# A minibinder against a phage terminase small subunit

The target is a P27 family phage terminase small subunit from Vibrionaceae, or possibly one domain of it.

Target sequence: MSQITLSVLLSEKEYKKFLYFKDIIELERELHPTDFDCLAMMITQMSIYEDARKSIQNDGAIIYSTSKYGQQIPKANPSNEVASKANTAIKGYLEQLLLTPKAKAAINKAMSEKPEEEEDPLTIALKQRASRKLN

Starting binder, a 72-residue minibinder: SEEEELERESRFYDRMMRELEKENKLPEGIAEFFRERVERASLKTKKEWYPLLKDFFEDLKEEIEEEKKENQ

Structure prediction before any mutation:
């Protein structure tokens, strides 16, 4: 049985969601092991978002403390910011996961001359033991 | 026809997504991701997508139902 190795620990419910998203994204592009950690981190942010929203439902968006003089002091539930940051993180992970293989290859080519280009020649660079031209 | 069936599925899943958003099961980024993919997907891809989305959304609805029982 092939196992997916993650550096992030997922609960049983989170792992199930991870597998759903993996299958959904793989309908359009191939995922590699480095993508799995990104996806797992996104799944944890979904859990954080849900927990933050439950805190708001249970405690309200405004919470109160009592001053030493007996006054009620309002402040925003910290979970409002937690939920907002989780949404932002999820969008960032999705953008990373949605990069097409072609876009990734173009970026890689611009930064270096991939020997292989996979089929190429490029091997070239790699097997440049002079194999090719340039040298 | 297959196109009519897919249109019905698309409307059904859009409704389900709105319900799940209201229950905090689909953060904004996730909901936008699904909407964009359903809109841009080819007919073949939609046929593969909808069974997976159905299973996923049904599991999320079961989570909601379990949470409601725990809160009663």
């Amino acid at each position: 049985m092939s196992q997916i190795t993650l550096s992030v620990l997922l609960s049983e419910k989170e792992y199930k969601k991870f597998l759903y998203f993996k299958d959904i994204i793989e309908l359009e592009r191939e995922l590699h092991p480095t993508d799995f950690d990104c996806l797992a981190m996104m799944i944890t942010q979904m859990s954080i978002y849900e927990d933050a929203r439950k805190s708001i439902q249970n405690d309200g968006a405004i919470i109160y403390s009592t001053s030493k003089y007996g006054q009620q002091i309002p402040k925003a539930n910290p979970s409002n910011e937690v939920a907002s940051k989780a949404n932002t993180a999820i969008k960032g992970y999705l953008e990373q996961l949605l990069l097409t293989p072609k876009a990734k290859a173009a970026i890689n080519k611009a930064m270096s001359e991939k020997p292989e280009e996979e089929e190429d020649p490029l091997t070239i660079a790699l097997k440049q033991r002079a194999s090719r031209k340039l040298n | 026809s297959e196109e009519e069936e897919l249109e019905r599925e698309s409307r059904f899943y859009d409704r389900m997504m709105r319900e799940l958003e209201k229950e905090n099961k689909l953060p904004e980024g996730i909901a936008e991701f699904f909407r964009e993919r359903v809109e841009r997907a080819s007919l073949k891809t939609k046929k593969e997508w909808y069974p997976l989305l159905k299973d996923f959304f049904e599991d999320l609805k079961e989570e909601i139902e379990e949470e409601k029982k725990e809160n009663q």

The target site is helical. Hydrophobic residues, including F21, I24, M46, I90 and L94, lie among charged ones such as K17, E50 and K54. The binder meets it with its second and third helices and the loop before the second.

All structures and outcomes here come from computation rather than measurement. Each candidate is made from, and compared with, the template: the best design so far.

## 1. Position 27

P to A at position 27 is likely a large setback. The binder's loop residue P27 rests against target M46, Y49 and I90, and with alanine no reliable complex is predicted. Proline's ring probably both fills this spot and stiffens the loop.

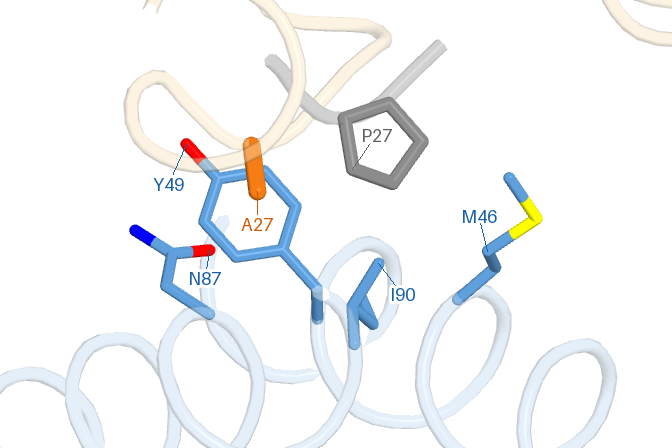
P to A at position 27 beside target M46, Y49 and I90, with the old side chain gray, the new orange and target residues blue. In every panel, a dashed line is a polar contact in that particular model; the text follows the consensus of the predictions, so the two can differ.

## 2. Positions 32, 48 and 60

With E to A at position 32, E to F at 48 and L to Q at 60, the candidate looks like a far worse binder in prediction. In the template, binder E48 lies against target L27, while E32 and L60 only graze target K91 and K17. The candidate's placement is uncertain, and these modest contacts do not explain why.

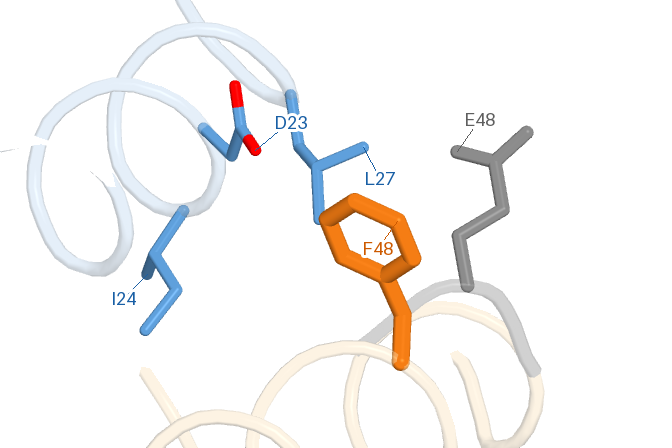
E to F at position 48, overlaid on the template's pose near target D23, I24 and L27.

## 3. Positions 29, 63 and 66

Under G to D at position 29, E to Y at 63 and E to D at 66, binding is expected to be strongly disfavoured. No dependable pose emerges. Tyrosine cannot keep binder E63's salt bridge to target K17, and aspartate puts a charge near target L94, where G29 makes faint contact. Either could matter, as could shortening binder E66 beside target K13.

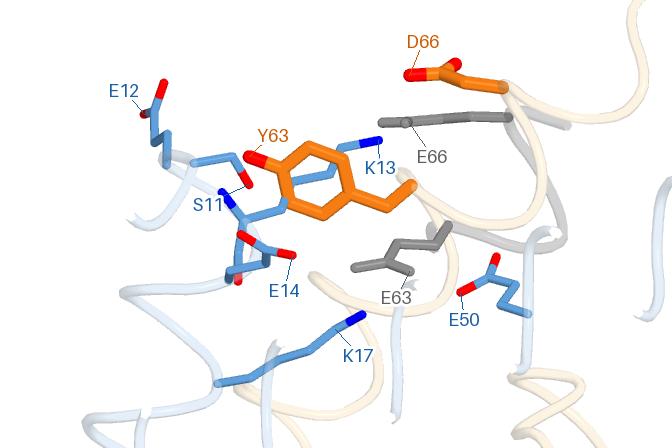
The mutations at positions 63 and 66, overlaid on the template's pose near target K13, K17 and E50.

## 4. Positions 32, 48 and 63

For E to Y at position 32, E to P at 48 and E to D at 63, predicted affinity declines sharply. The binder has no well-defined placement. Proline may disturb its third helix where E48 meets target L27, and aspartate may fall short of target K17, but no mutation can be singled out.

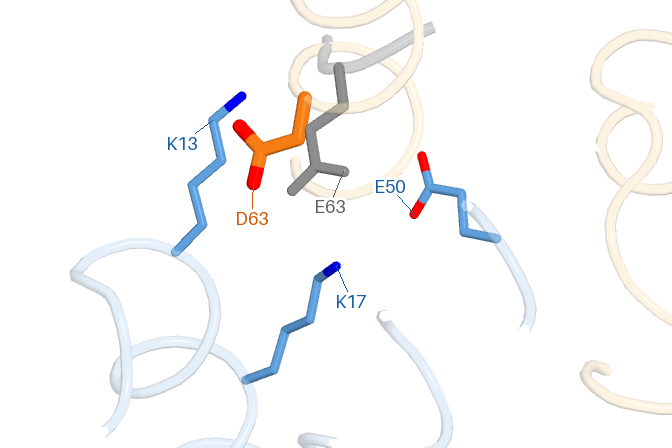
E to D at position 63, overlaid on the template's pose near target K13, K17 and E50.

## 5. Position 63

E to P at position 63 is likely a severe setback. Binder E63 leans on target K13 and pairs with K17; with proline, the pose becomes unreliable. Losing the charge and interrupting the helix's backbone hydrogen bonds are both plausible causes.

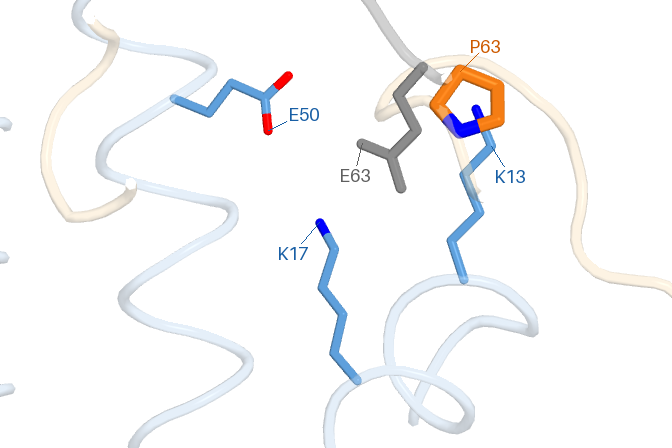
E to P at position 63, overlaid on the template's pose near target K13, K17 and E50.

## 6. Position 29

With G to A at position 29, the modelled candidate looks like a better binder. Glycine only brushes target N87, K91 and L94, whereas alanine nestles against I90 and K91 and makes a backbone hydrogen bond to N87. The methyl group probably fills a small gap and steadies the second helix, outweighing binder N24's lost hydrogen bond to target R53. This candidate becomes the template.

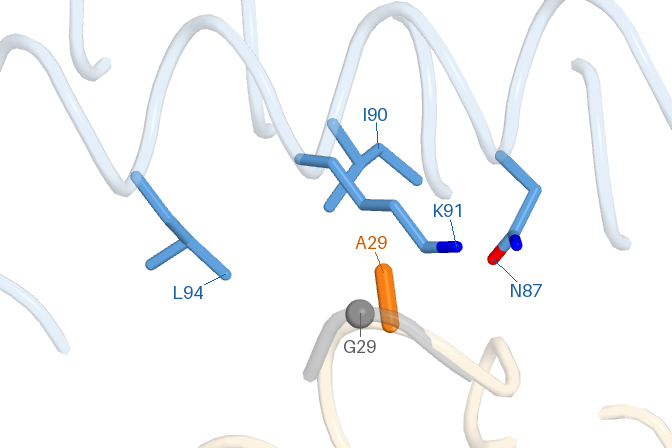
G to A at position 29 among target N87, I90, K91 and L94.

## 7. Position 30

Under I to V at position 30, the predicted interaction is essentially unaffected. Valine keeps contact with target F21 and M46 but loses M42, I90 and L94. Shifts elsewhere, including binder R37 settling against target L98, may compensate. The template keeps isoleucine.

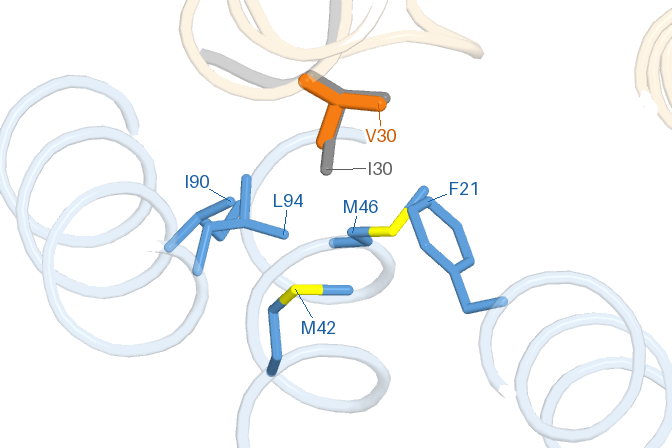
I to V at position 30 among target F21, M42, M46, I90 and L94.

## 8. Positions 28, 29 and 34

For E to W at position 28, A to D at 29 and F to G at 34, computed affinity falls steeply. No credible pose remains. Glycine removes the ring covering target F21 and I24, aspartate brings charge against target I90, and tryptophan adds bulk beside the backbone bond to target N87. Their effects cannot be separated.

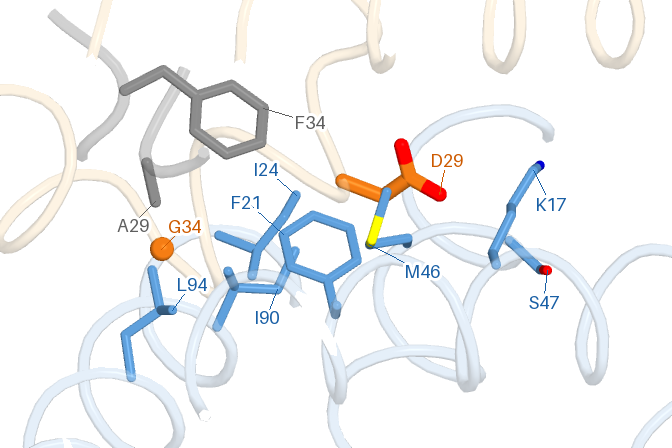
The mutations at positions 29 and 34, overlaid on the template's pose near target F21, I24, I90 and L94.

## 9. Position 67

E to H at position 67 is likely a setback. Histidine still touches target K54 but loses glutamate's salt bridge to it. That pairing appears to be worth more than relief from the nearby negative charge of target E50.

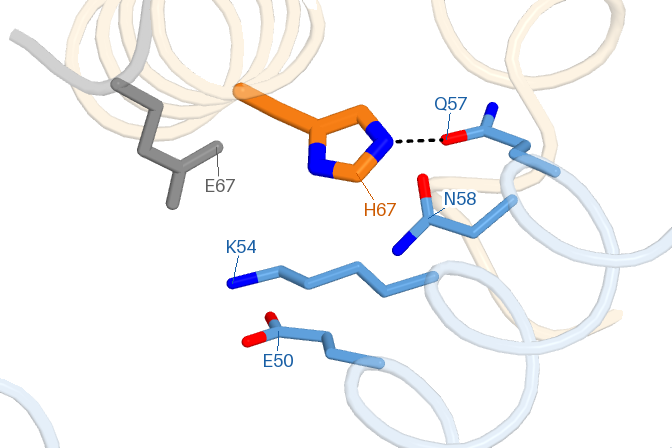
E to H at position 67 beside target E50 and K54.

## 10. Positions 34, 52 and 63

With F to D at position 34, L to F at 52 and E to K at 63, the candidate looks like a much worse binder in prediction. Its pose is unresolved. Aspartate is ill suited to target F21 and I24, phenylalanine may crowd leucine's place against target D23, I24 and L27, and lysine could repel target K17. Any might contribute.

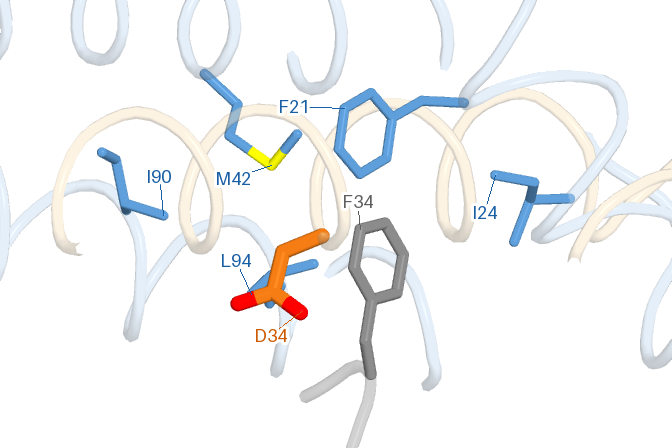
F to D at position 34, overlaid on the template's pose near target F21, I24 and M42.

## 11. Position 63

Under E to R at position 63, binding is predicted to be heavily disfavoured. The salt bridge to target K17 disappears, and arginine sits near the like charge of target K13. Farther away, binder N24 loses a hydrogen bond to target Q57. These lysines seem to favour an acidic partner, although candidate 4 leaves open whether aspartate would do.

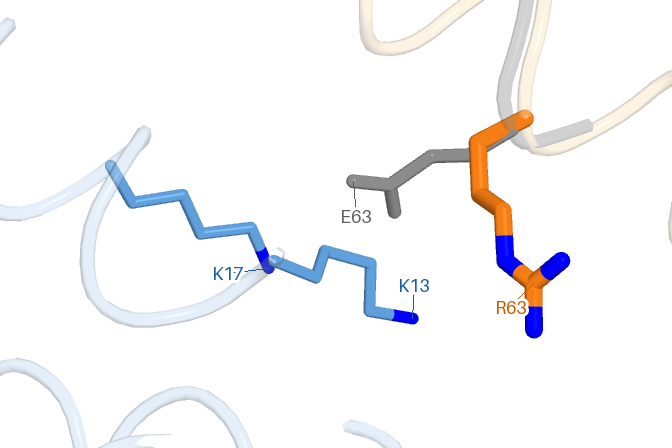
E to R at position 63 beside target K13 and K17.

## 12. Positions 27, 33 and 56

For P to L at position 27, F to L at 33 and F to R at 56, predicted affinity drops far below the template's. The binder cannot be placed reliably. It loses proline's ring in the loop, an aromatic ring against target L94 and L98, and another against target Y20 and F21. The damage may be shared.

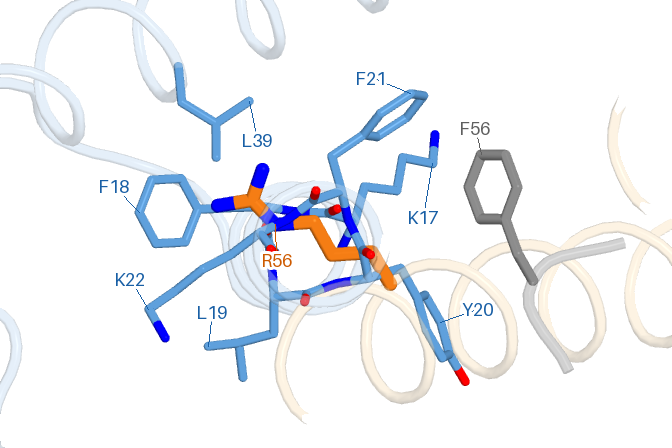
F to R at position 56, overlaid on the template's pose near target K17, Y20 and F21.

## 13. Position 27

P to G at position 27 is likely a major setback. As with alanine, no trustworthy pose results. Glycine offers no side chain to target M46, Y49 and I90 and loosens the backbone, supporting the inference that proline's shape and rigidity matter.

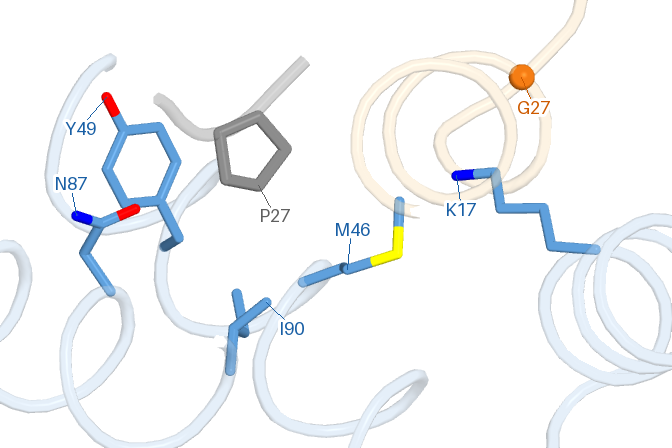
P to G at position 27, overlaid on the template's pose near target M46, Y49 and I90.

## 14. Position 53

With L to V at position 53, the modelled candidate looks like neither a better nor a worse binder. Valine makes fuller contact with target I24 than leucine does, but binder W49 loses its contact with that residue. The exchange apparently cancels out, and the template keeps leucine.

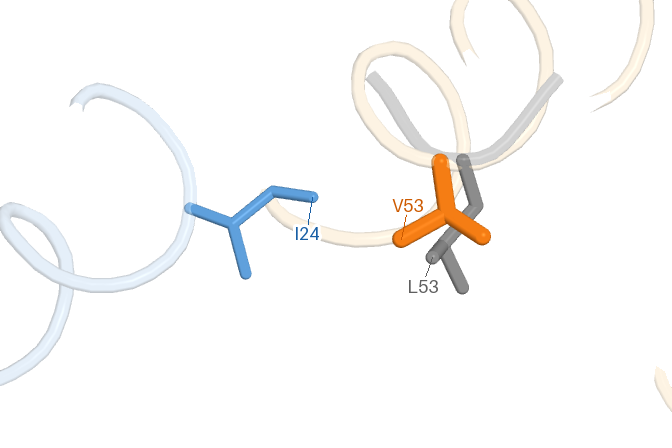
L to V at position 53 beside target I24.

## 15. Positions 25, 30 and 34

Under K to E at position 25, I to M at 30 and F to L at 34, binding is expected to be disfavoured. Glutamate forfeits lysine's salt bridge to target E50, methionine misses target I90 and L94, and leucine loses F34's hold on target F21 and I24. Valine sheds similar contacts at position 30 without penalty, so the other mutations are the likelier, though unproven, causes.

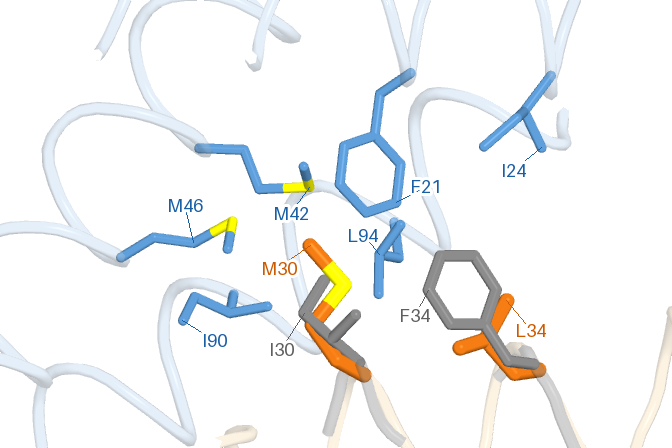
The mutations at positions 30 and 34 among target F21, I24, M42, M46, I90 and L94.

## 16. Position 33

For F to I at position 33, computed affinity declines markedly. Phenylalanine spans target L94 and L98; isoleucine keeps L94 but trades L98 for the charged K91 and E95. Binder I30 also loses target M42 and L94, and binder E63 its salt bridge. The aromatic ring may seat the binder in a way the smaller, branched side chain cannot.

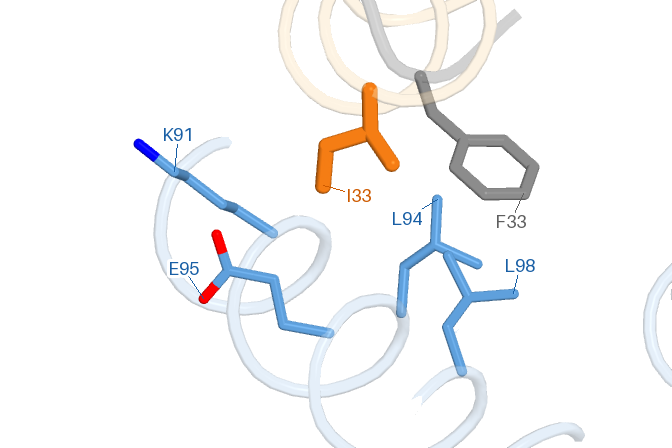
F to I at position 33 among target K91, L94, E95 and L98.

## 17. Positions 55, 67 and 69

Together, D to S at position 55, E to D at 67 and K to R at 69 are likely an improvement. Serine stays against target Y20 and adds a backbone hydrogen bond to it. Aspartate preserves the salt bridge to target K54, while position 69 has no lasting target contact before or after. Elsewhere, binder W49 gains target E28, while binder E48 and F56 lose target L27 and K17, respectively. The new bond may help, but no mutation is tested alone. All three enter the template.

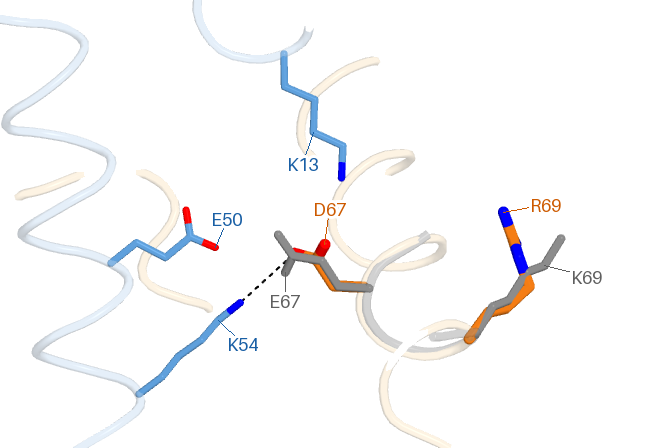
The mutations at positions 67 and 69 with target K13, E50 and K54, the unmutated binder overlaid on the candidate's pose.

## 18. Positions 25, 28 and 66

With K to R at position 25, E to L at 28 and E to F at 66, the candidate looks like a far worse binder in prediction. Arginine loses the salt bridge to target E50 yet stays near the like charge of target K54. Leucine retains the backbone bond to target N87, while phenylalanine gives up a salt bridge to target K13. Binder P27 also slips off target M46. The lost charge pairs may contribute, but the cause is not isolated.

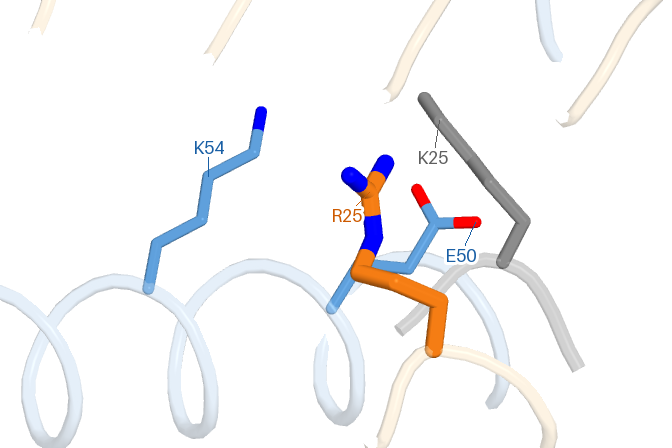
K to R at position 25 beside target E50 and K54.

## What the target favours

Candidate 17 is the best overall, carrying A29, S55, D67 and R69. Its modelled interface is confident, and it is predicted to bind far better than the starting design.

Final sequence: SEEEELERESRFYDRMMRELEKENKLPEAIAEFFRERVERASLKTKKEWYPLLKSFFEDLKEEIEEDKRENQ

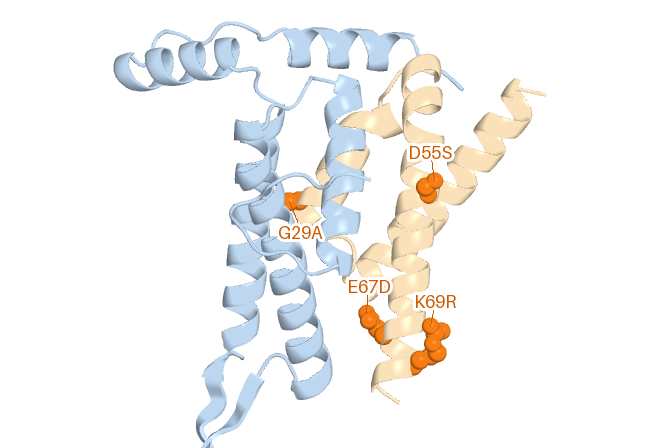
The final complex, with the target pale blue, the binder pale orange and side chains that differ from the start as orange spheres.

The predictions favour a hydrophobic centre with closely fitted shapes. Binder P27 suits target M46, Y49 and I90, a small alanine at 29 suits target I90 and K91, and the ring of F33 suits target L94 and L98. Positions 30 and 53 accept valine without gain. Binder F34, W49, L52 and F56 cover the patch spanning target Y20, F21, I24 and L27, though none is tested alone.

Around this centre, the predictions favour complementary charges: glutamate at binder position 63 for target K17, and an acid at 67 for target K54. Lysine at 25 for target E50, glutamate at 66 for target K13 and serine at 55 beside target Y20 have support only from combined mutations. The clearest changes to avoid are replacing the binder's P27, shrinking its F33, putting proline or a positive charge at 63, and removing the acid at 67.